# Mutating a nanobody against rice putative glutaredoxin-C11

The target was putative glutaredoxin-C11 from Oryza sativa subsp. japonica.

Target sequence: MAEMVARLASERAVVVFTKSGCCMCTAVTTLLGELAVSAAVHELDRDPLGKEMEKELARRLYGSSGRGGPAVPAVFIGGSLVGGTSKVMAMHLKGELVPLLKSAGALWL

Starting nanobody, numbered sequentially along the chain: QLQLVESGGGLVQAGGSMRLSCAASRNISDYIVGWHRQAPGKQRELVAKINGDVPEYADSVKGRFTISRDNTKNTVYLQMNSLKVEDTAVYYCAALDKYTLEEYWGQGTQVTVSS

Modelled complex:
């Protein structure tokens, strides 16, 4: 499973794992659209392996302890996990997100 | 599936003008549409983009190039004036769906500016 998630996460400069009806996911994809970022968006609830991918994403976001949180959105830039909604929004507010996207080749400008 | 077809490229002398067209296979009102160019041995660069009615330009073309759209024809234009040899490149039309984040590309059209 980890290898499959890594392959999907590397297929584009930006890859976002989501679920239908997730408002935190919508917040992230709306921001990316406003920044003119193309991304591969993988909806886990439409994938037959979605539950197994969700477990792997939670492990990557929070580790193997019993302390968890939501597995989506999970945002990968340049094949590397950036984080979920809070991390992405914090990076944007600090002025760090746009430079990261540019270095990964994800912005049109 | 959105299809984009560029036309209008060719050979032009420096100081001349040329208009590129990008015909879309369906309505593009909800897309950000851009013109990119790639000269031999160089990275592809955005030249101009239009989001709704709001254009943005690369510094190298400001005041010389104008992007516009005609939603009744599903077409985006790039008017290129005061052309320079440095503008020689393959020009690509691209569109981004703001909701799905999917991007679509045309096949490109060659623009050659001779001195």
């Amino acid at each position: 499973m980890a290898e499959m998630v890594a392959r999907l996460a590397s297929e584009r400069a930006v890859v976002v794992f989501t679920k239908s009806g997730c408002c935190m996911c919508t917040a992230v994809t709306t921001l990316l659209g406003e920044l003119a970022v193309s991304a591969a968006v993988h909806e886990l609830d439409r994938d037959p392996l979605g539950k197994e991918m969700e477990k792997e994403l939670a492990r990557r976001l929070y580790g193997s302890s019993g302390r968890g949180g939501p597995a989506v959105p999970a945002v990968f830039i340049g094949g590397s996990l950036v984080g979920g909604t809070s991390k992405v929004m914090a990076m944007h507010l600090k002025g760090e997100l746009v430079p990261l996207l540019k270095s990964a080749g994800a912005l049109w400008l | 599936q959105l299809q984009l077809v560029e036309s209008g490229g060719g050979l032009v002398q420096a100081g001349g003008s040329m208009r590129l067209s990008c015909a879309a296979s369906r309505n593009i009102s909800d897309y950000i549409v851009g013109w990119h160019r790639q000269a031999p041995g160089k990275q592809r660069e955005l030249v101009a983009k239009i989001n709704g009615d709001v254009p943005e330009y690369a510094d190298s073309v400001k005041g010389r190039f104008t992007i516009s759209r005609d939603n009744t024809k599903n077409t985006v234009y790039l008017q290129m004036n005061s052309l320079k040899v440095e503008d020689t490149a393959v020009y690509y039309c691209a569109a981004l769906d703001k909701y799905t984040l999917e991007e679509y590309w045309g096949q490109g059209t060659q623009v050659t500016v001779s001195s």

Every structure and effect on binding described here came from computation, not experiment.

## 1. Leu101Val

The binder's Leu101, in CDR3, lay against target Thr29, Leu32, Ser38 and Ala39, and its backbone hydrogen-bonded to that of Ala39. Should Leu101Val be made, the prediction went, recognition of the target would deteriorate sharply.

No reliable bound structure emerged. Valine is shorter and branches next to the backbone, so it may have failed to reach the surface that leucine covered. The starting design was kept.

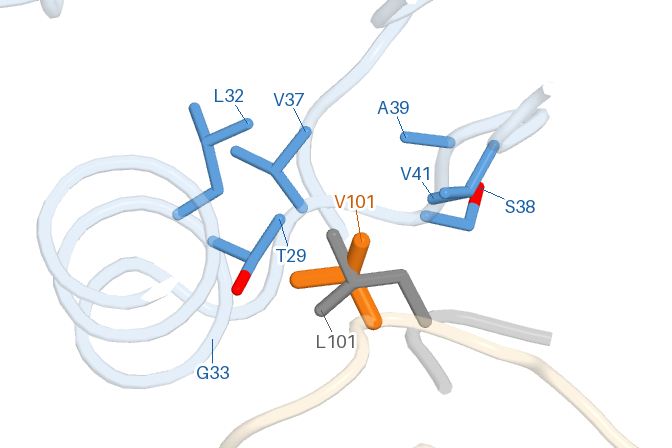
Leu101Val near target Thr29, Leu32 and Ala39, with the old side chain gray, the new one orange and target residues blue. Only one of the repeated predictions is pictured each time, with dashes for its possible hydrogen bonds; the description keeps to bonds found in a majority of the models.

## 2. Leu101Ser

The same leucine, resting on target Thr29 and Leu32, next became a small polar residue. It was through Leu101Ser that the binder was modified, and its predicted affinity fell.

The complex was again too uncertain to interpret, and the mutation was dropped. Lost hydrophobic contact was a likely cause, although serine cost less than valine, so hydrophobicity could not be the whole explanation.

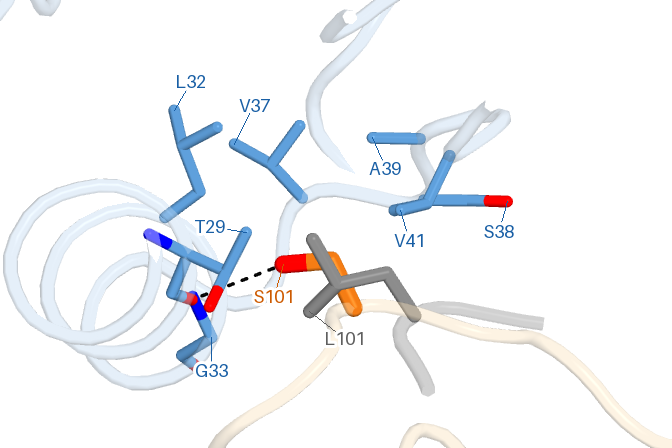
Leu101Ser beside target Thr29, Leu32, Ser38 and Ala39.

## 3. Val33Thr, Leu96Met and Lys98Arg

The binder's Val33, in CDR1, only grazed target Trp108. In CDR3, Leu96 covered target Ala36, Val37, Ser38 and Trp108, while Lys98 brushed Thr29 and Gly33. On this prediction, Val33Thr, Leu96Met and Lys98Arg together would make binding much weaker.

Each swap was conservative, yet the candidate could not be placed with confidence and was discarded. This result alone could not show which mutation was responsible.

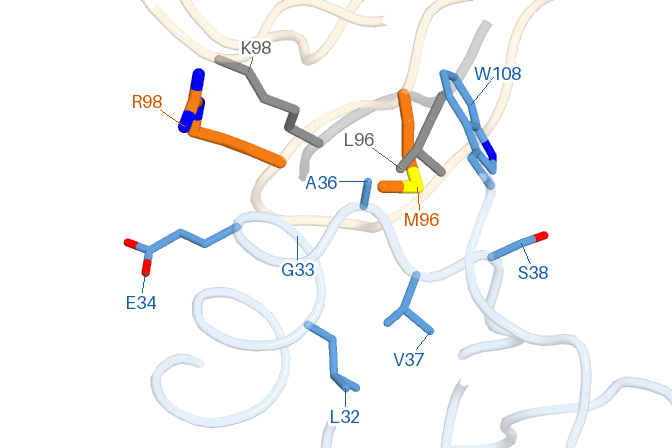
Leu96Met and Lys98Arg near target Gly33, Ala36, Ser38 and Trp108.

## 4. Leu96Phe

Leu96Phe was evaluated next, putting a ring where the binder's leucine met target Ala36, Val37, Ser38 and Trp108. This candidate was predicted to bind more weakly than the best design so far, still the starting one.

Phenylalanine kept those partners and added target Gly33, and binder Glu103 settled against Trp108. However, binder Ile32 lost target Ala36, and framework residues His36 and Leu46 lost Trp108. The bulkier ring probably pushed neighboring parts of the interface apart.

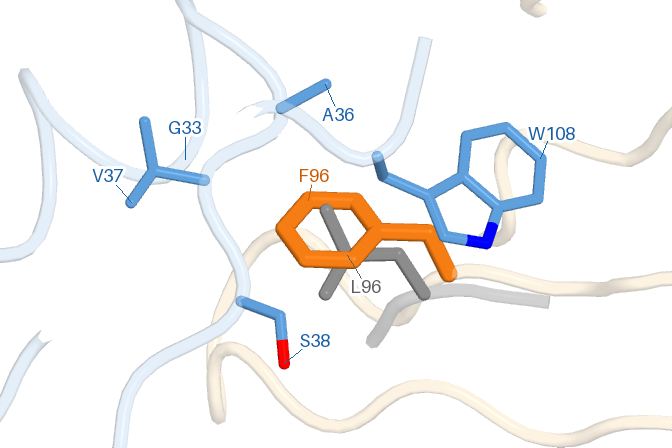
Leu96Phe among target Gly33, Ala36, Val37, Ser38 and Trp108.

## 5. Glu56Met

The binder's Glu56, in CDR2, leaned on Leu109, the target's C-terminal residue. If we introduced Glu56Met, what we saw in the prediction was far tighter binding.

Met56 itself had no lasting contact with the target. Binder Leu46 and Lys49 let go of Leu109, while Lys49 gained a hydrogen bond to the backbone of target Trp108 and binder His36 met target Leu107. Removing a negative charge near the hydrophobic tail and its terminal carboxylate may have let that tail settle more favorably. Glu56Met was carried forward.

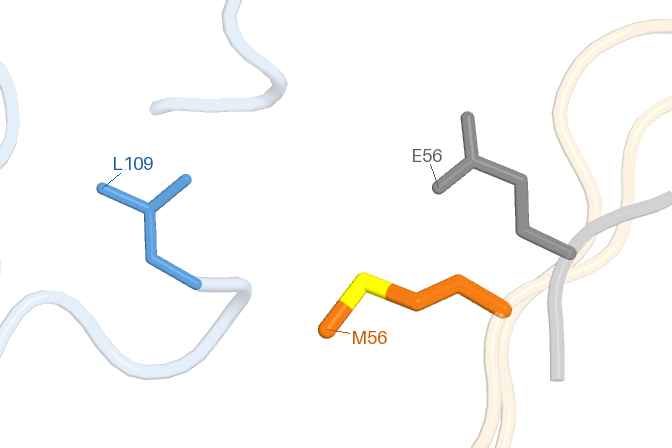
Glu56Met with target Leu109.

## 6. Leu101Trp

The binder's Leu101 still nestled among target Thr29, Leu32, Ser38 and Ala39. With Leu101Trp, the modelled hold on the target loosened greatly.

There was no trustworthy arrangement to inspect, but the indole was plausibly too large for this site. Since smaller residues had also lost ground, shape appeared to matter, and leucine stayed.

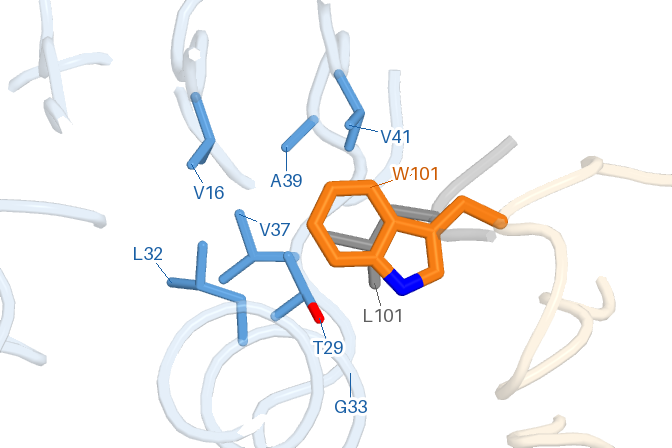
Leu101Trp near target Val16, Thr29, Leu32 and Val41.

## 7. Lys98Tyr

The binder's Lys98 made only glancing contact with Thr29 and Gly33 on the target helix. Should Lys98Tyr be made, recognition of the target was expected to deteriorate.

Tyrosine rested on Gly33, but binder Leu96 lost target Val37. A helical glycine leaves room for a ring to lie close, though fitting one there may have shifted CDR3. The mutation was not kept.

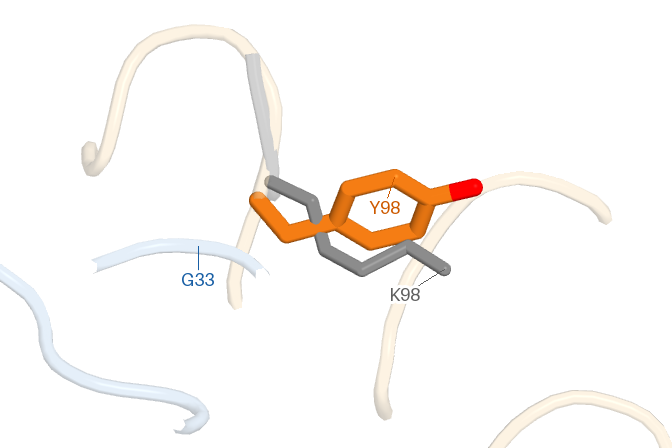
Lys98Tyr beside target Gly33.

## 8. Leu96Met, Lys98Arg and Glu103Ser

In the best design so far, CDR3 residue Glu103 formed a salt bridge with target Arg12, touched Ser38, and hydrogen-bonded to Ser38 and Trp108. Binder Leu96 covered target Ala36 through Ser38 and Trp108, and Lys98 skimmed the helix. It was through Leu96Met, Lys98Arg and Glu103Ser that the binder was modified, and its computed affinity rose.

Met96 kept leucine's partners, and Arg98 lay against target Gly33. Ser103 gave up the salt bridge but preserved the hydrogen bonds, and the backbone of binder Leu101 gained a hydrogen bond to target Ser38. The compact serine may have let CDR3 sit closer, though this candidate did not separate the contributions. All three mutations were carried forward.

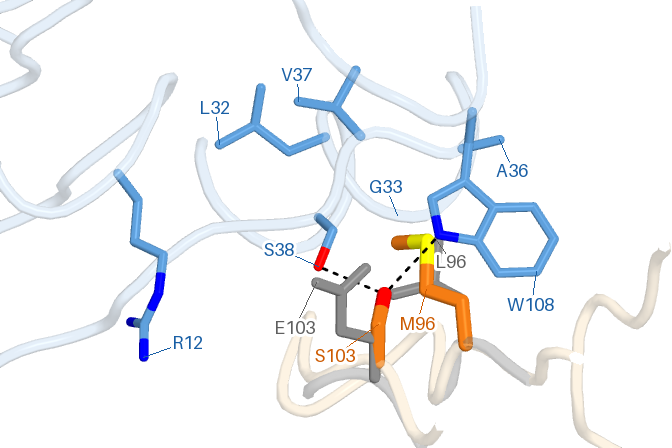
Leu96Met and Glu103Ser near target Arg12, Ala36, Ser38 and Trp108.

## 9. Gly52Arg

The binder's Gly52, in CDR2, had no consistent partner on the target. On this prediction, Gly52Arg would make binding weaker.

Arg52 formed a salt bridge with target Glu34, whose backbone also hydrogen-bonded to binder Asn51. Binder Lys49 reached target Ala36, and Leu46 reached Leu109. In exchange, binder His36 and Leu46 lost target Trp108, and Leu101 lost Val41. The new charge pair apparently could not repay that lost hydrophobic packing, so glycine stayed.

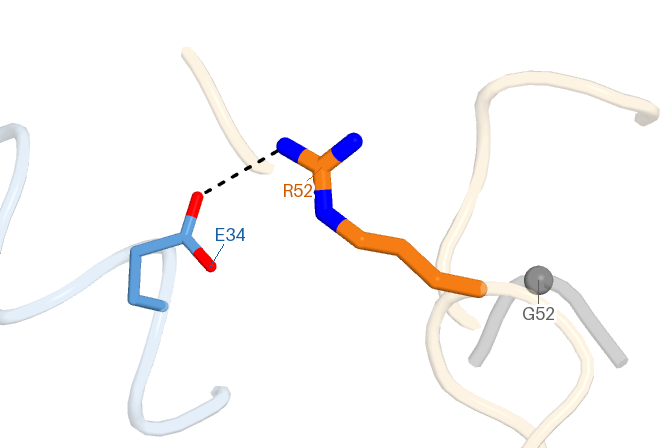
Gly52Arg with target Glu34.

## 10. Ala95Leu

Ala95Leu was evaluated at the base of CDR3, where the binder's alanine had only marginal contact with target Trp108. This candidate was predicted to bind slightly more strongly than the best design so far.

Leucine likewise only grazed Trp108, so the contacts did not explain the small gain. The mutation was carried forward.

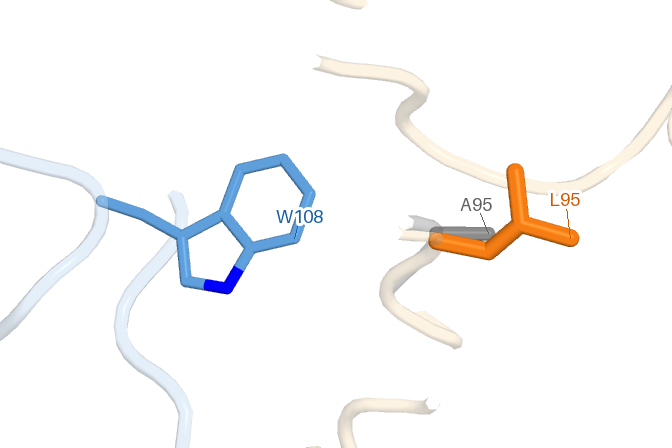
Ala95Leu near target Trp108.

## 11. Ser103Glu

The binder's Ser103 hydrogen-bonded to target Ser38 and Trp108. If we introduced Ser103Glu, restoring the original residue, what we saw was looser predicted binding.

Glutamate kept those bonds and pressed against Ser38. However, the hydrogen bond from binder Leu101's backbone to Ser38 disappeared, as did that from binder His36 to the backbone of target Leu107. This reversal isolated position 103 and suggested that serine helped by leaving its neighbors room to bond. Serine was retained.

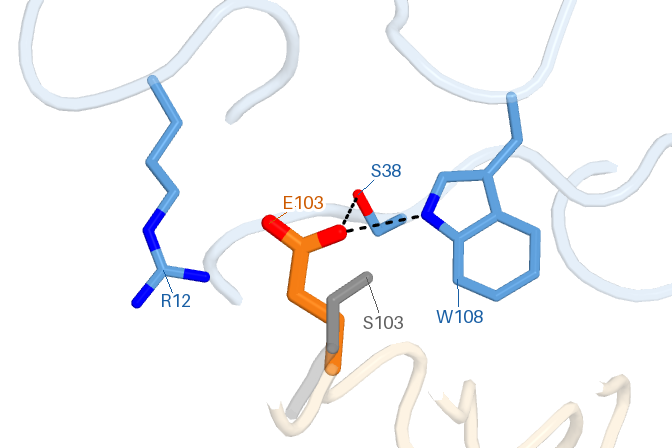
Ser103Glu beside target Arg12, Ser38 and Trp108.

## 12. Gly34Trp

The binder's Gly34, in CDR1, sat just within reach of target Trp108. With Gly34Trp, the predicted hold on the target loosened drastically.

No dependable binding geometry was found. The missing side chain at this position may have provided space for the target's tryptophan, which a large residue would crowd out. Glycine stayed.

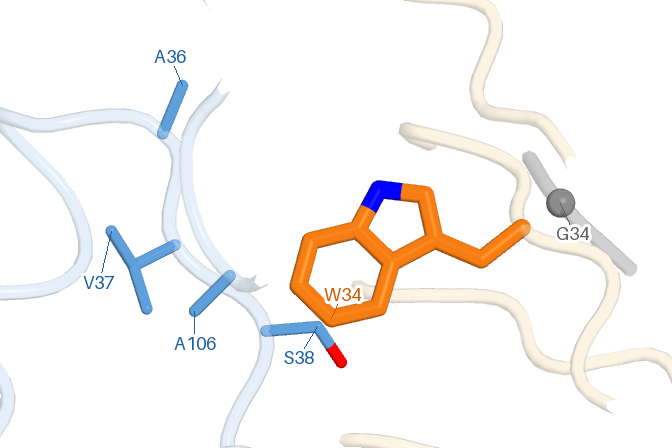
Gly34Trp near target Ala36, Val37, Ser38 and Ala106, with the old binder laid onto the new pose.

## 13. Met96Ser

The binder's Met96 spanned target Ala36, Val37, Ser38 and Trp108. Should Met96Ser be made, recognition was predicted to deteriorate severely.

The modelled complex was unreliable, and methionine was kept. Serine was probably too short and polar to fill the space between the target's loop and tail. Together with the phenylalanine result, this pointed to a medium-sized, nonaromatic hydrophobic residue.

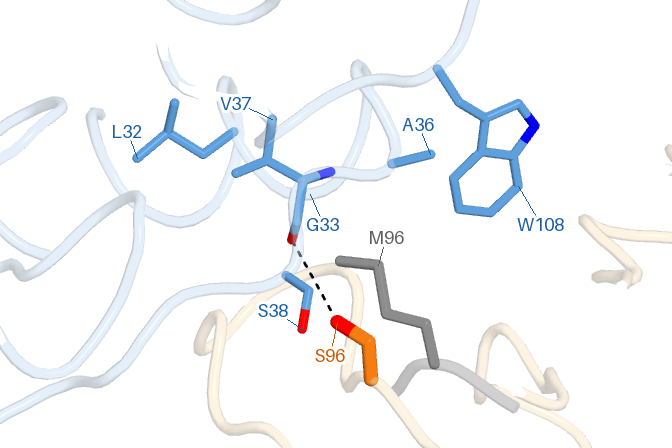
Met96Ser among target Ala36, Val37, Ser38 and Trp108.

## 14. Val33Thr

The binder's Val33 still had only faint contact with target Trp108. It was through Val33Thr alone that the binder was modified this time, and its predicted affinity fell steeply.

Thr33 brushed target Leu109 instead. Binder Ile32 switched from Trp108 to Leu109, and Lys49 gained a hydrogen bond to Leu109's backbone. Binder His36 moved its hydrogen bond from the backbone of target Leu107 to that of Trp108 and stopped packing against the tryptophan.

Replacing a methyl with a hydroxyl thus seemed to reseat the target's tail unfavorably. The mutation was dropped, and it became the likeliest cause of the loss in candidate 3.

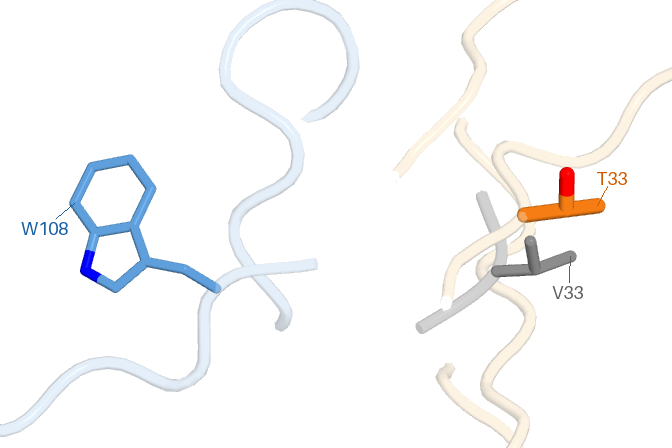
Val33Thr near target Trp108.

## 15. Leu101Met

By now the binder's Leu101 touched target Thr29, Leu32, Ser38, Ala39 and Val41, with its backbone hydrogen-bonded to Ser38 and Ala39. On this prediction, Leu101Met would make binding far weaker.

The binder's placement was too uncertain to assign contacts. Methionine is similar in size and also hydrophobic, which suggested that the site depended on leucine's branched tip. Leucine was retained.

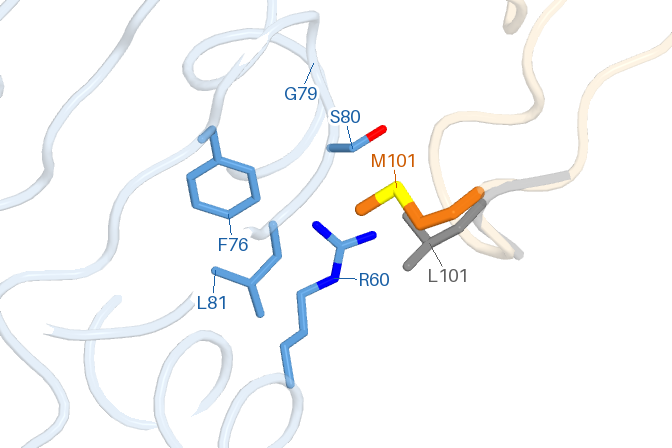
Leu101Met near target Arg60, Phe76 and Leu81, with the old binder superimposed on the new pose.

## 16. Leu101Gln

Leu101Gln was evaluated at the same binder position, where leucine lay against target Leu32 and Val41. This candidate was predicted to bind far more weakly than the best design so far.

No convincing complex emerged, and the mutation was discarded. Burying an amide at this largely nonpolar site would probably strip away its water without supplying replacement hydrogen bonds.

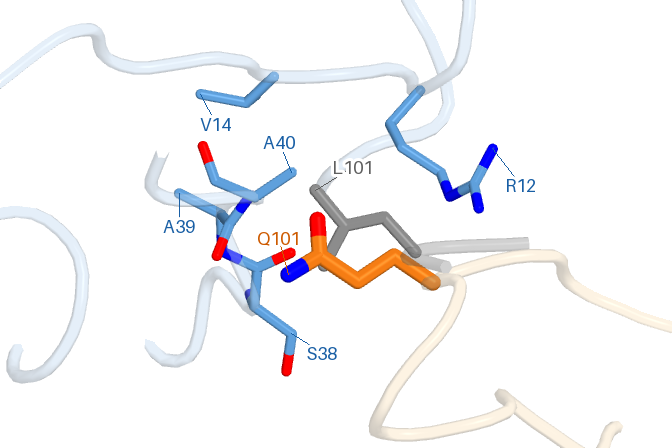
Leu101Gln near target Arg12, Val14, Ser38 and Ala39, with the old binder overlaid on the new pose.

## The final design and what the target favors

The best design overall was candidate 10, carrying Glu56Met, Ala95Leu, Leu96Met, Lys98Arg and Glu103Ser. It was predicted to bind far better than the starting nanobody, with a confidently modelled interface.

Final sequence: QLQLVESGGGLVQAGGSMRLSCAASRNISDYIVGWHRQAPGKQRELVAKINGDVPMYADSVKGRFTISRDNTKNTVYLQMNSLKVEDTAVYYCALMDRYTLESYWGQGTQVTVSS

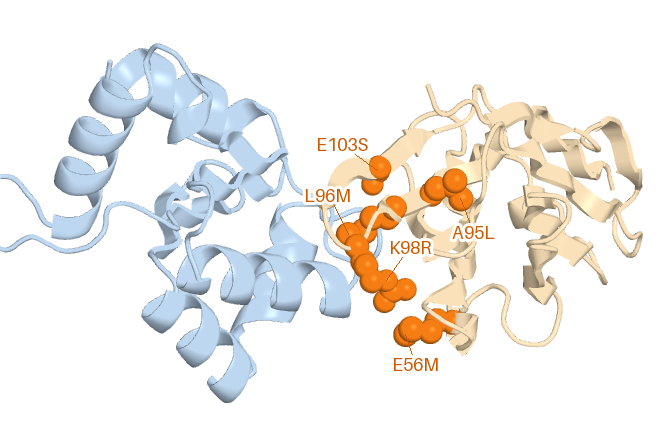
The whole final complex, with the target pale blue, the binder pale orange and side chains that differ from the start as orange spheres.

The predictions favored a binder that held two neighboring parts of the target. Along target Thr29 to Val41, CDR3 carried the interface. Leucine beat every replacement tried at binder position 101, combining a hydrophobic fit with backbone hydrogen bonds. Position 96 suited methionine or leucine, and position 103 did better with a small hydrogen-bonding serine than with glutamate. Arg98 touched the target helix, but its own contribution was never isolated.

At the target's tail, Trp108 was surrounded by binder Ile32, His36, Leu46, Lys49, Ala94 and Met96, while binder His36 and Trp105 met Leu107. Here the predictions favored nonpolar packing, hydrogen bonds from His36 and Lys49 to the target backbone, and methionine over glutamate at binder position 56.

They disfavored threonine at binder position 33, bulk at 34, the aromatic residues tried at 96, 98 and 101, and small polar residues at 96 and 101. Even a new salt bridge, as from Arg52, was a poor trade when it came with lost packing around target Trp108.